Recognition of a DUF2007 domain by a nanobody

The target is a DUF2007 domain-containing protein from Bacteroidota, and the sequence may represent just one domain of it. The binder is a 126-residue nanobody.

Target sequence: MEKSDLRLLISIDDRVIAGDIQSLLEESEIYTILSSDNPASSVLGTYGFNSTESIDVMINEDDYKRAVEILSDSPYNELVSNV

Starting nanobody: QVQLQESGGGLVAAGGSLRLSCAASGNTSSIIIMGWYRQAPGKERELVASIGVYGGTNYADSVKGRFTISRDNAKNTVYLAMASLKPEDTAVYYCAAITLSGLSSFGRYIGEYDYWGQGTQVTVSS

Co-folded model of the target and the binder:
Amino acid sequence: MEKSDLRLLISIDDRVIAGDIQSLLEESEIYTILSSDNPASSVLGTYGFNSTESIDVMINEDDYKRAVEILSDSPYNELVSNV
Amino acid sequence: QVQLQESGGGLVAAGGSLRLSCAASGNTSSIIIMGWYRQAPGKERELVASIGVYGGTNYADSVKGRFTISRDNAKNTVYLAMASLKPEDTAVYYCAAITLSGLSSFGRYIGEYDYWGQGTQVTVSS
């Protein structure tokens, strides 16, 4: 699986939510990668969420429609209602 | 509305172990993230660990390898297993929760959790 074949599903500003989405999708056999340009924001000395950090949930293009359907049936449905 | 009740705090010798519990009641189906924060005297409240409904976790570097957060969704309860405790772990430990409505808010700072427990004291003696 190569990163260059990946597409952005959603950008999340919370590391726990991004990890939750990854776990949910991988339970349905959808490969996911979490990518962030500022990975240290959640571990820097604030010890809280940083609303400016963005974590990209990347998936294979062929999985995109199914991933949206899975998230739409989850507690995270509002995060994908506009995709 | 969600109410959070912590338990399991107390006095423990350095090197010892302790397990905190936080039971949620009320409209618990809306809870997405639960977590533990701590505050020592004269210090800022800091994240210890947090966990999502599907098991995504985050830990402070100071507790990695020693603390484990877990969640029982059926009981709406989150646990913090603390091992290899040190005097610097002495603090009031707070349970916190974010609901679905909190996810729609911009700016996720420590003070923007929807619900907080009253806290439980953990004291680690040398």
């Amino acid at each position: 699986m190569e990163k260059s074949d990946l597409r952005l599903l959603i950008s999340i500003d919370d590391r726990v939510i991004a990890g939750d989405i990854q776990s949910l999708l991988e339970e349905s056999e959808i490969y996911t990668i979490l990518s962030s340009d500022n990975p240290a924001s959640s571990v820097l000395g604030t010890y809280g969420f940083n609303s400016t950090e963005s974590i990209d949930v990347m998936i294979n293009e062929d999985d995109y429609k199914r991933a949206v359907e899975i998230l739409s049936d989850s507690p995270y449905n509002e995060l994908v209602s506009n995709v | 509305q969600v109410q959070l009740q912590e338990s399991g705090g107390g006095l423990v010798a350095a090197g010892g172990s302790l397990r905190l519990s936080c039971a949620a009641s009320g409209n618990t189906s809306s809870i997405i993230i639960m977590g533990w924060y701590r505050q020592a005297p004269g210090k800022e409240r800091e994240l210890v660990a947090s966990i999502g409904v599907y098991g995504g976790t985050n830990y402070a570097d100071s507790v990695k390898g020693r603390f484990t957060i877990s969640r029982d969704n059926a009981k709406n309860t989150v646990y913090l297993a603390m091992a290899s405790l040190k005097p610097e772990d002495t603090a009031v430990y707070y349970c916190a929760a974010i609901t679905l409505s909190g996810l729609s808010s911009f700016g996720r700072y420590i003070g923007e959790y929807d619900y907080w427990g009253q806290g439980t004291q953990v004291t680690v003696s040398s």

Residues are numbered sequentially along each chain, not by an antibody scheme. The site takes in a helix bearing the target's V16, I17, D20 and L24, the strand and loop preceding it, and a second patch around P75 and Y76. All structures and binding effects described here are computed, not measured.

At the start, the nanobody's CDR2 residues V53, Y54, G55 and G56 hydrogen-bond through their backbone to the target's D20, and Y54 also lies against D20, L24, P75 and Y76. In CDR1, I33 rests on V16 and I17. In CDR3, L100 meets P75, L103 meets I17 and Y76, and R108 meets F49. Each variant edits the nanobody and is compared with the working design, the best one so far.

1. The variant with Y54→V and G56→L is predicted to bind far worse and is dropped. Both CDR2 positions previously bonded to the target's D20, and the variant yields no reliable pose. Valine may be too short to replace the tyrosine ring against the target's L24, P75 and Y76, or leucine may crowd the helix; the two effects cannot be separated.

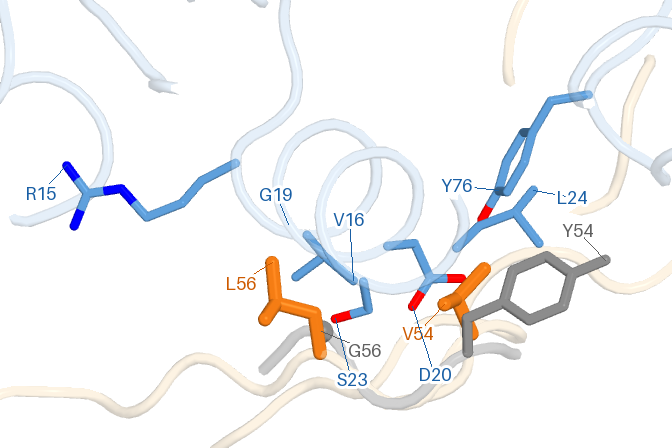
Y54→V and G56→L are laid onto the earlier pose near the target's V16, D20, L24 and Y76, with old side chains gray, new ones orange and target residues blue. Here and below, any dashes link polar atoms that lie close in one sampled model; the text follows the consensus of the predictions, so the two can differ.

2. The predicted result for V53→M is essentially no change in binding. This CDR2 residue keeps its backbone bond to the target's D20, as suits an interaction that needs no particular side chain. The longer methionine also reaches P75 in a shifted pose, without evident benefit, so valine stays.

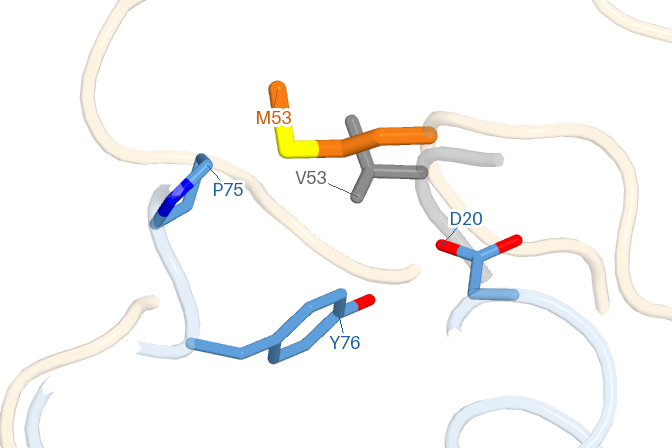
V53→M is shown with the target's D20, P75 and Y76.

3. Bearing G56→A, the nanobody is predicted to bind more strongly. Glycine offered only a backbone bond to the target's D20. Alanine keeps it and, as the pose adjusts, settles against V16, G19 and D20. A glycine in a helix leaves a shallow hollow, and the new methyl group plausibly fills the one at the target's G19. A56 enters the working design.

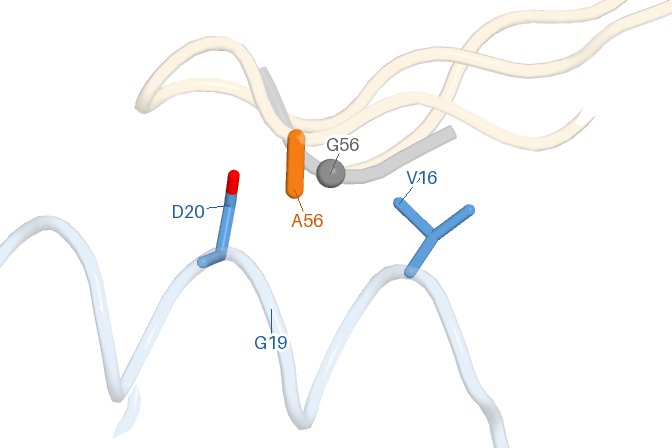
G56→A is shown with the target's V16, G19 and D20.

4. The nanobody with G52→N and I110→T is predicted to fall far short of the working design. G52 in CDR2 grazed the target's V16 and D20, while I110 in CDR3 made no consistent contact. No dependable pose emerges. A side chain at 52 may intrude where the loop approaches the helix, though the second edit leaves this uncertain.

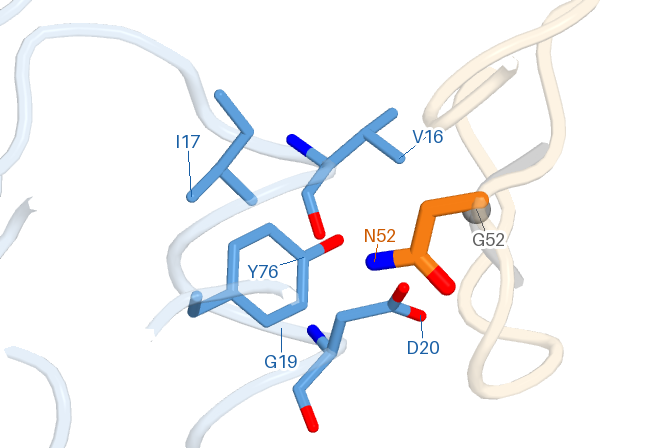
G52→N is laid onto the earlier pose beside the target's V16, I17 and D20.

5. Given I51→P and L100→N, predicted binding drops sharply. I51 in CDR2 only brushed the target's V16, as L100 in CDR3 did P75, and the variant cannot be placed with confidence. Such light contacts hardly explain the loss. Proline could distort the backbone leading into the D20-binding loop, and asparagine is a poor partner for nonpolar P75, but neither is tested alone.

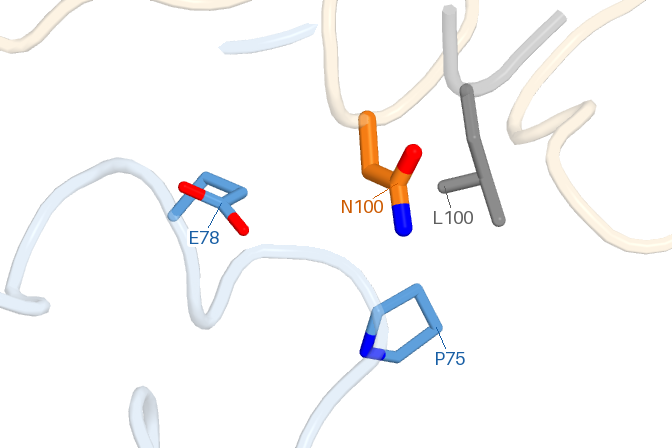
L100→N is shown with the target's P75 and E78.

6. The variant with Y109→V and I110→K shows no predicted gain or loss and is set aside. In CDR3, Y109 lay against the target's F49. In a shifted pose, valine instead touches I17 and bonds through its backbone to D13, apparently an even trade. Position 110 has no steady partner before or after.

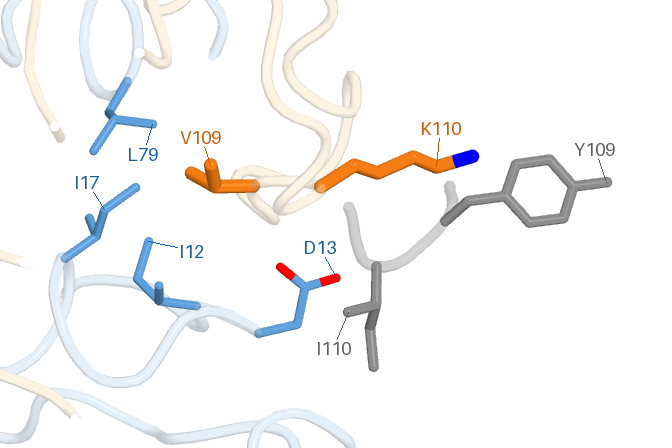
Y109→V and I110→K are shown near the target's I12, D13, I17 and L79, with the old binder laid onto the new pose.

7. The binding prediction for A56→H is a loss. Histidine meets the same target residues as alanine, V16, G19 and D20, and keeps the backbone bond, so the contacts alone do not account for the decline. A bulky, polar ring probably fits this shallow spot less comfortably than a methyl group. Alanine stays.

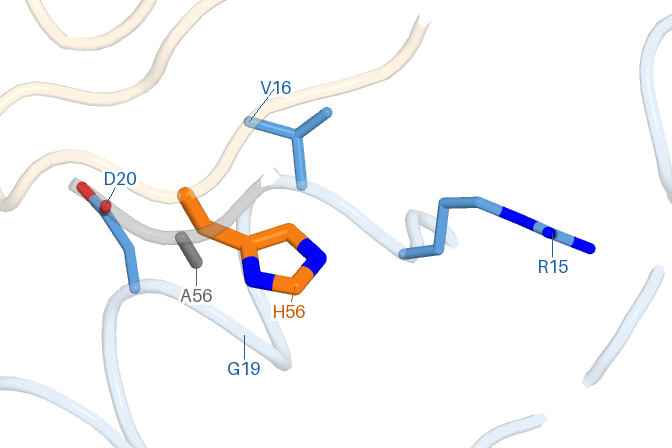
A56→H is shown with the target's R15, V16, G19 and D20.

8. With S50→T and G52→V, the nanobody is expected to bind far less strongly. Both original CDR2 residues lightly touched the target's V16, and G52 also D20; the variant has no trustworthy pose. Polar and nonpolar replacements of G52 have now both accompanied large losses. This suggests a lack of room, although each came with another edit.

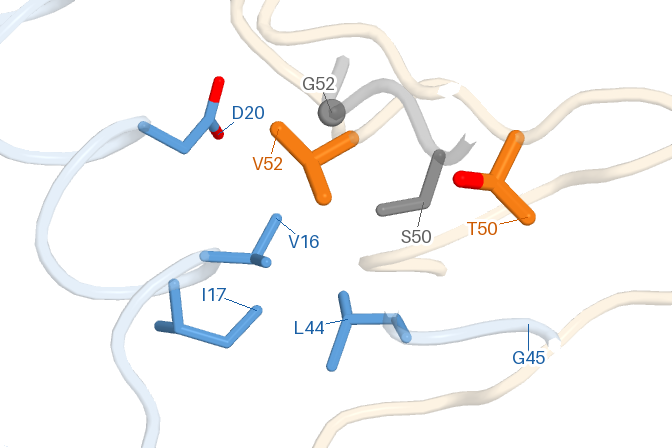
G52→V and S50→T are shown with the target's V16, I17, D20, L44 and G45.

9. The nanobody with T57→Y roughly matches the working design in predicted binding. The pose shifts, but tyrosine, like threonine, only skims the target's R15 and V16. This CDR2 position seems to lie at the rim, where a large ring finds little to cover. Threonine is retained.

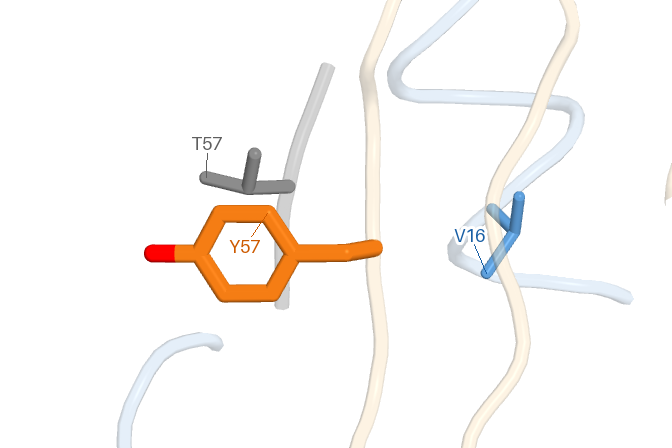
T57→Y is shown with the target's V16.

10. Given G107→M and R108→K, predicted binding stays about level. In a shifted pose, methionine turns a glancing CDR3 contact with the target's D13 into a fuller one, while lysine loses arginine's faint contact with N50. A nonpolar chain has little to offer an aspartate, which may be why nothing is gained. Neither edit is kept.

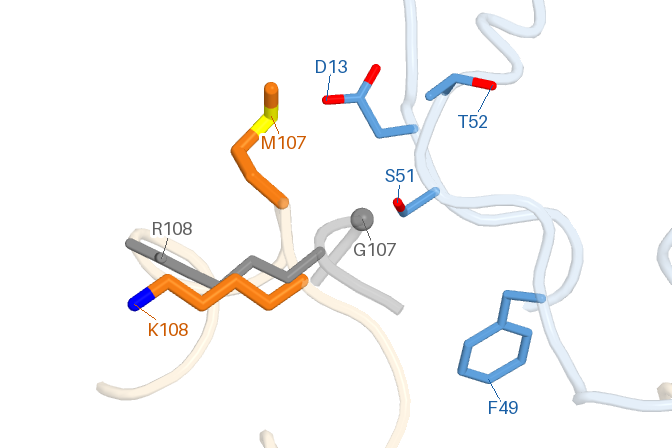
G107→M and R108→K are shown with the target's D13, F49, S51 and T52.

11. The R108→E variant brings neither gain nor loss in predicted binding and is not adopted. Arginine was only marginally in touch with the target's N50, and after a shift in pose glutamate lies near the like-charged D13. Repulsion might be anticipated, but the tolerated reversal suggests that charge at 108 matters little here.

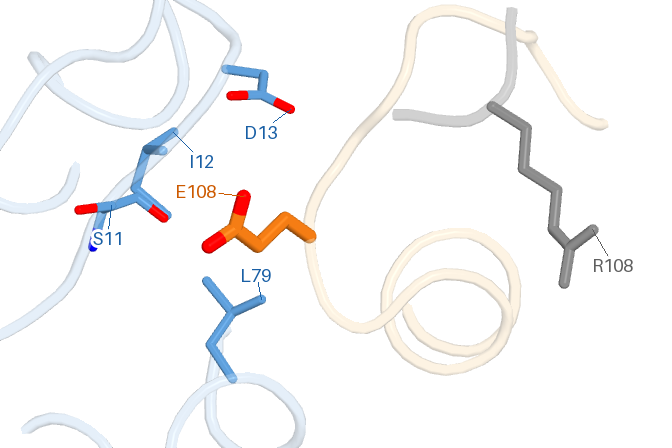
R108→E is shown near the target's S11, I12, D13 and L79, with the old binder laid onto the new pose.

12. The prediction for N58→S with F106→L is little change in binding. The pose moves, with serine in CDR2 brushing the target's R15 and V16 just as asparagine did. In CDR3, leucine gives up phenylalanine's slight contact with D13. Both positions appear peripheral at this stage, and the working design stands.

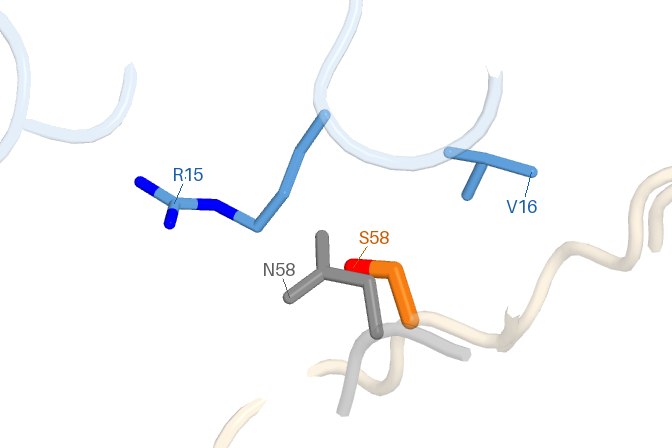
N58→S is shown with the target's R15 and V16.

13. Bearing G107→N and I110→G, the nanobody is predicted to bind more strongly. G107 scarcely reached the target's D13. In the new pose, asparagine hydrogen-bonds to the backbone of D13 and D14 and lies against I17. Its amide suits exposed loop backbone in a way that methionine cannot. Position 110 still has no steady partner, but glycine could help CDR3 rearrange, so the credit cannot be divided. Both edits are carried forward.

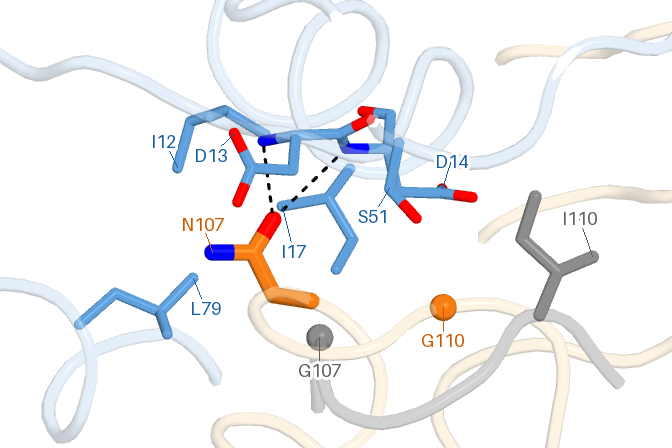
G107→N and I110→G are shown near the target's I12, D13, D14 and I17, with the old binder laid onto the new pose.

14. The nanobody with A56→H and Y109→H is predicted to underperform the working design by a wide margin. H56 keeps alanine's contacts with the target's G19 and D20 and adds V16, while position 109 has no regular contact in either form. The pose shifts: the nanobody's V53 gains P75 and Y76, but N58 leaves R15, L100 leaves P75, and N107 loses its bond to D14. Histidine at 56 may be displacing the binder, in keeping with its earlier loss, though H109 could contribute.

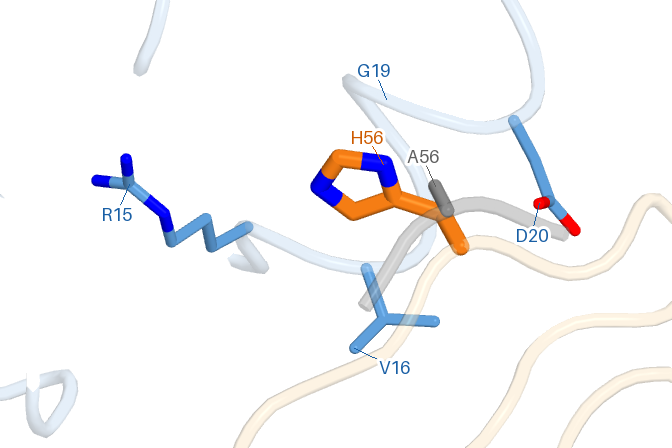
A56→H is shown beside the target's R15, V16, G19 and D20.

15. Given L100→I and Y109→R, predicted binding holds roughly steady. Leucine rested on the target's P75, whereas isoleucine, branched nearer the backbone, only grazes P75 and E78. Arginine at 109, like tyrosine, finds no lasting partner. Close packing at 100 seems dispensable, and the pair is not kept.

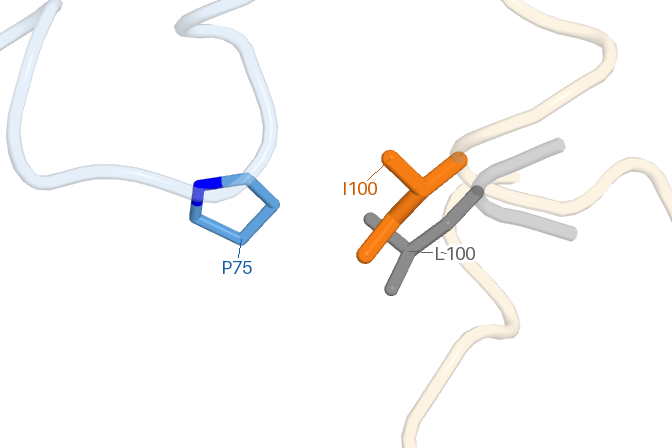
L100→I is shown with the target's P75.

16. The variant with L100→I and R108→Y is predicted to bind better and is kept. Isoleucine again loosens the contact with the target's P75 and brushes E78. R108 made only faint contact with D13 and N82, but tyrosine hydrogen-bonds to the backbone of S11 and lies against L79. A ring tipped with a hydroxyl can serve both a nonpolar side chain and a strand edge. Since I100 brought no gain in the previous pairing, tyrosine is the likelier cause, though it is not tested alone.

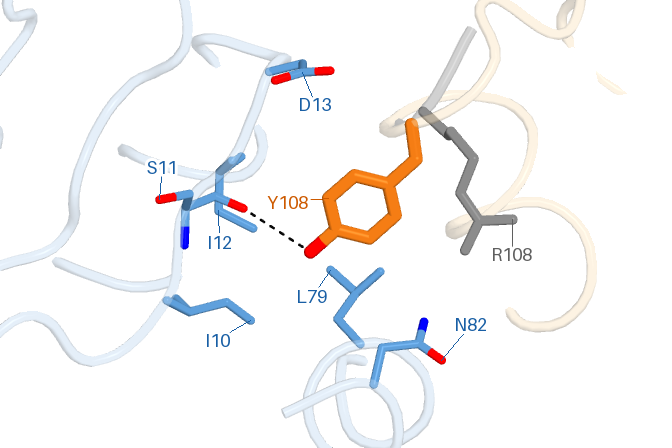
R108→Y is shown with the target's S11, I12, D13, L79 and N82.

This last variant is the best overall, carrying G56→A, L100→I, G107→N, R108→Y and I110→G. It is predicted to bind far better than the starting nanobody, with moderate confidence in the modelled interface.

Final nanobody: QVQLQESGGGLVAAGGSLRLSCAASGNTSSIIIMGWYRQAPGKERELVASIGVYGATNYADSVKGRFTISRDNAKNTVYLAMASLKPEDTAVYYCAAITISGLSSFNYYGGEYDYWGQGTQVTVSS

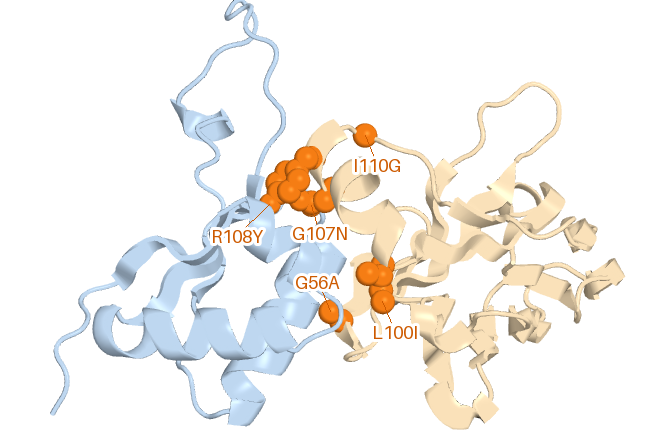
The final complex shows the target in pale blue and the nanobody in pale orange, with side chains that differ from the start as orange spheres.

The predictions favor a binder that holds the target's D20 with the backbone of CDR2 residues 53 to 56. They favor a small nonpolar side chain at 56, facing the target's V16 and G19, and support keeping the tyrosine at 54 across L24, P75 and Y76. Nonpolar residues complete this surface in the final model: the nanobody's I32 covers P75 and Y76, I33 covers V16 and I17, L103 meets Y76, and F106 meets D14 and I17.

In CDR3, the favored side chains both pack and hydrogen-bond to target backbone: asparagine at 107 for the D13 and D14 loop, and tyrosine at 108 for S11 and L79. Each arrived with a companion edit, so its individual role is inferred. The predictions argue against bulk at 56 and, less directly, against replacing G52, shrinking Y54 or putting proline at 51. Extra size at 53 or 57 and a change of charge at 108 bring no predicted benefit.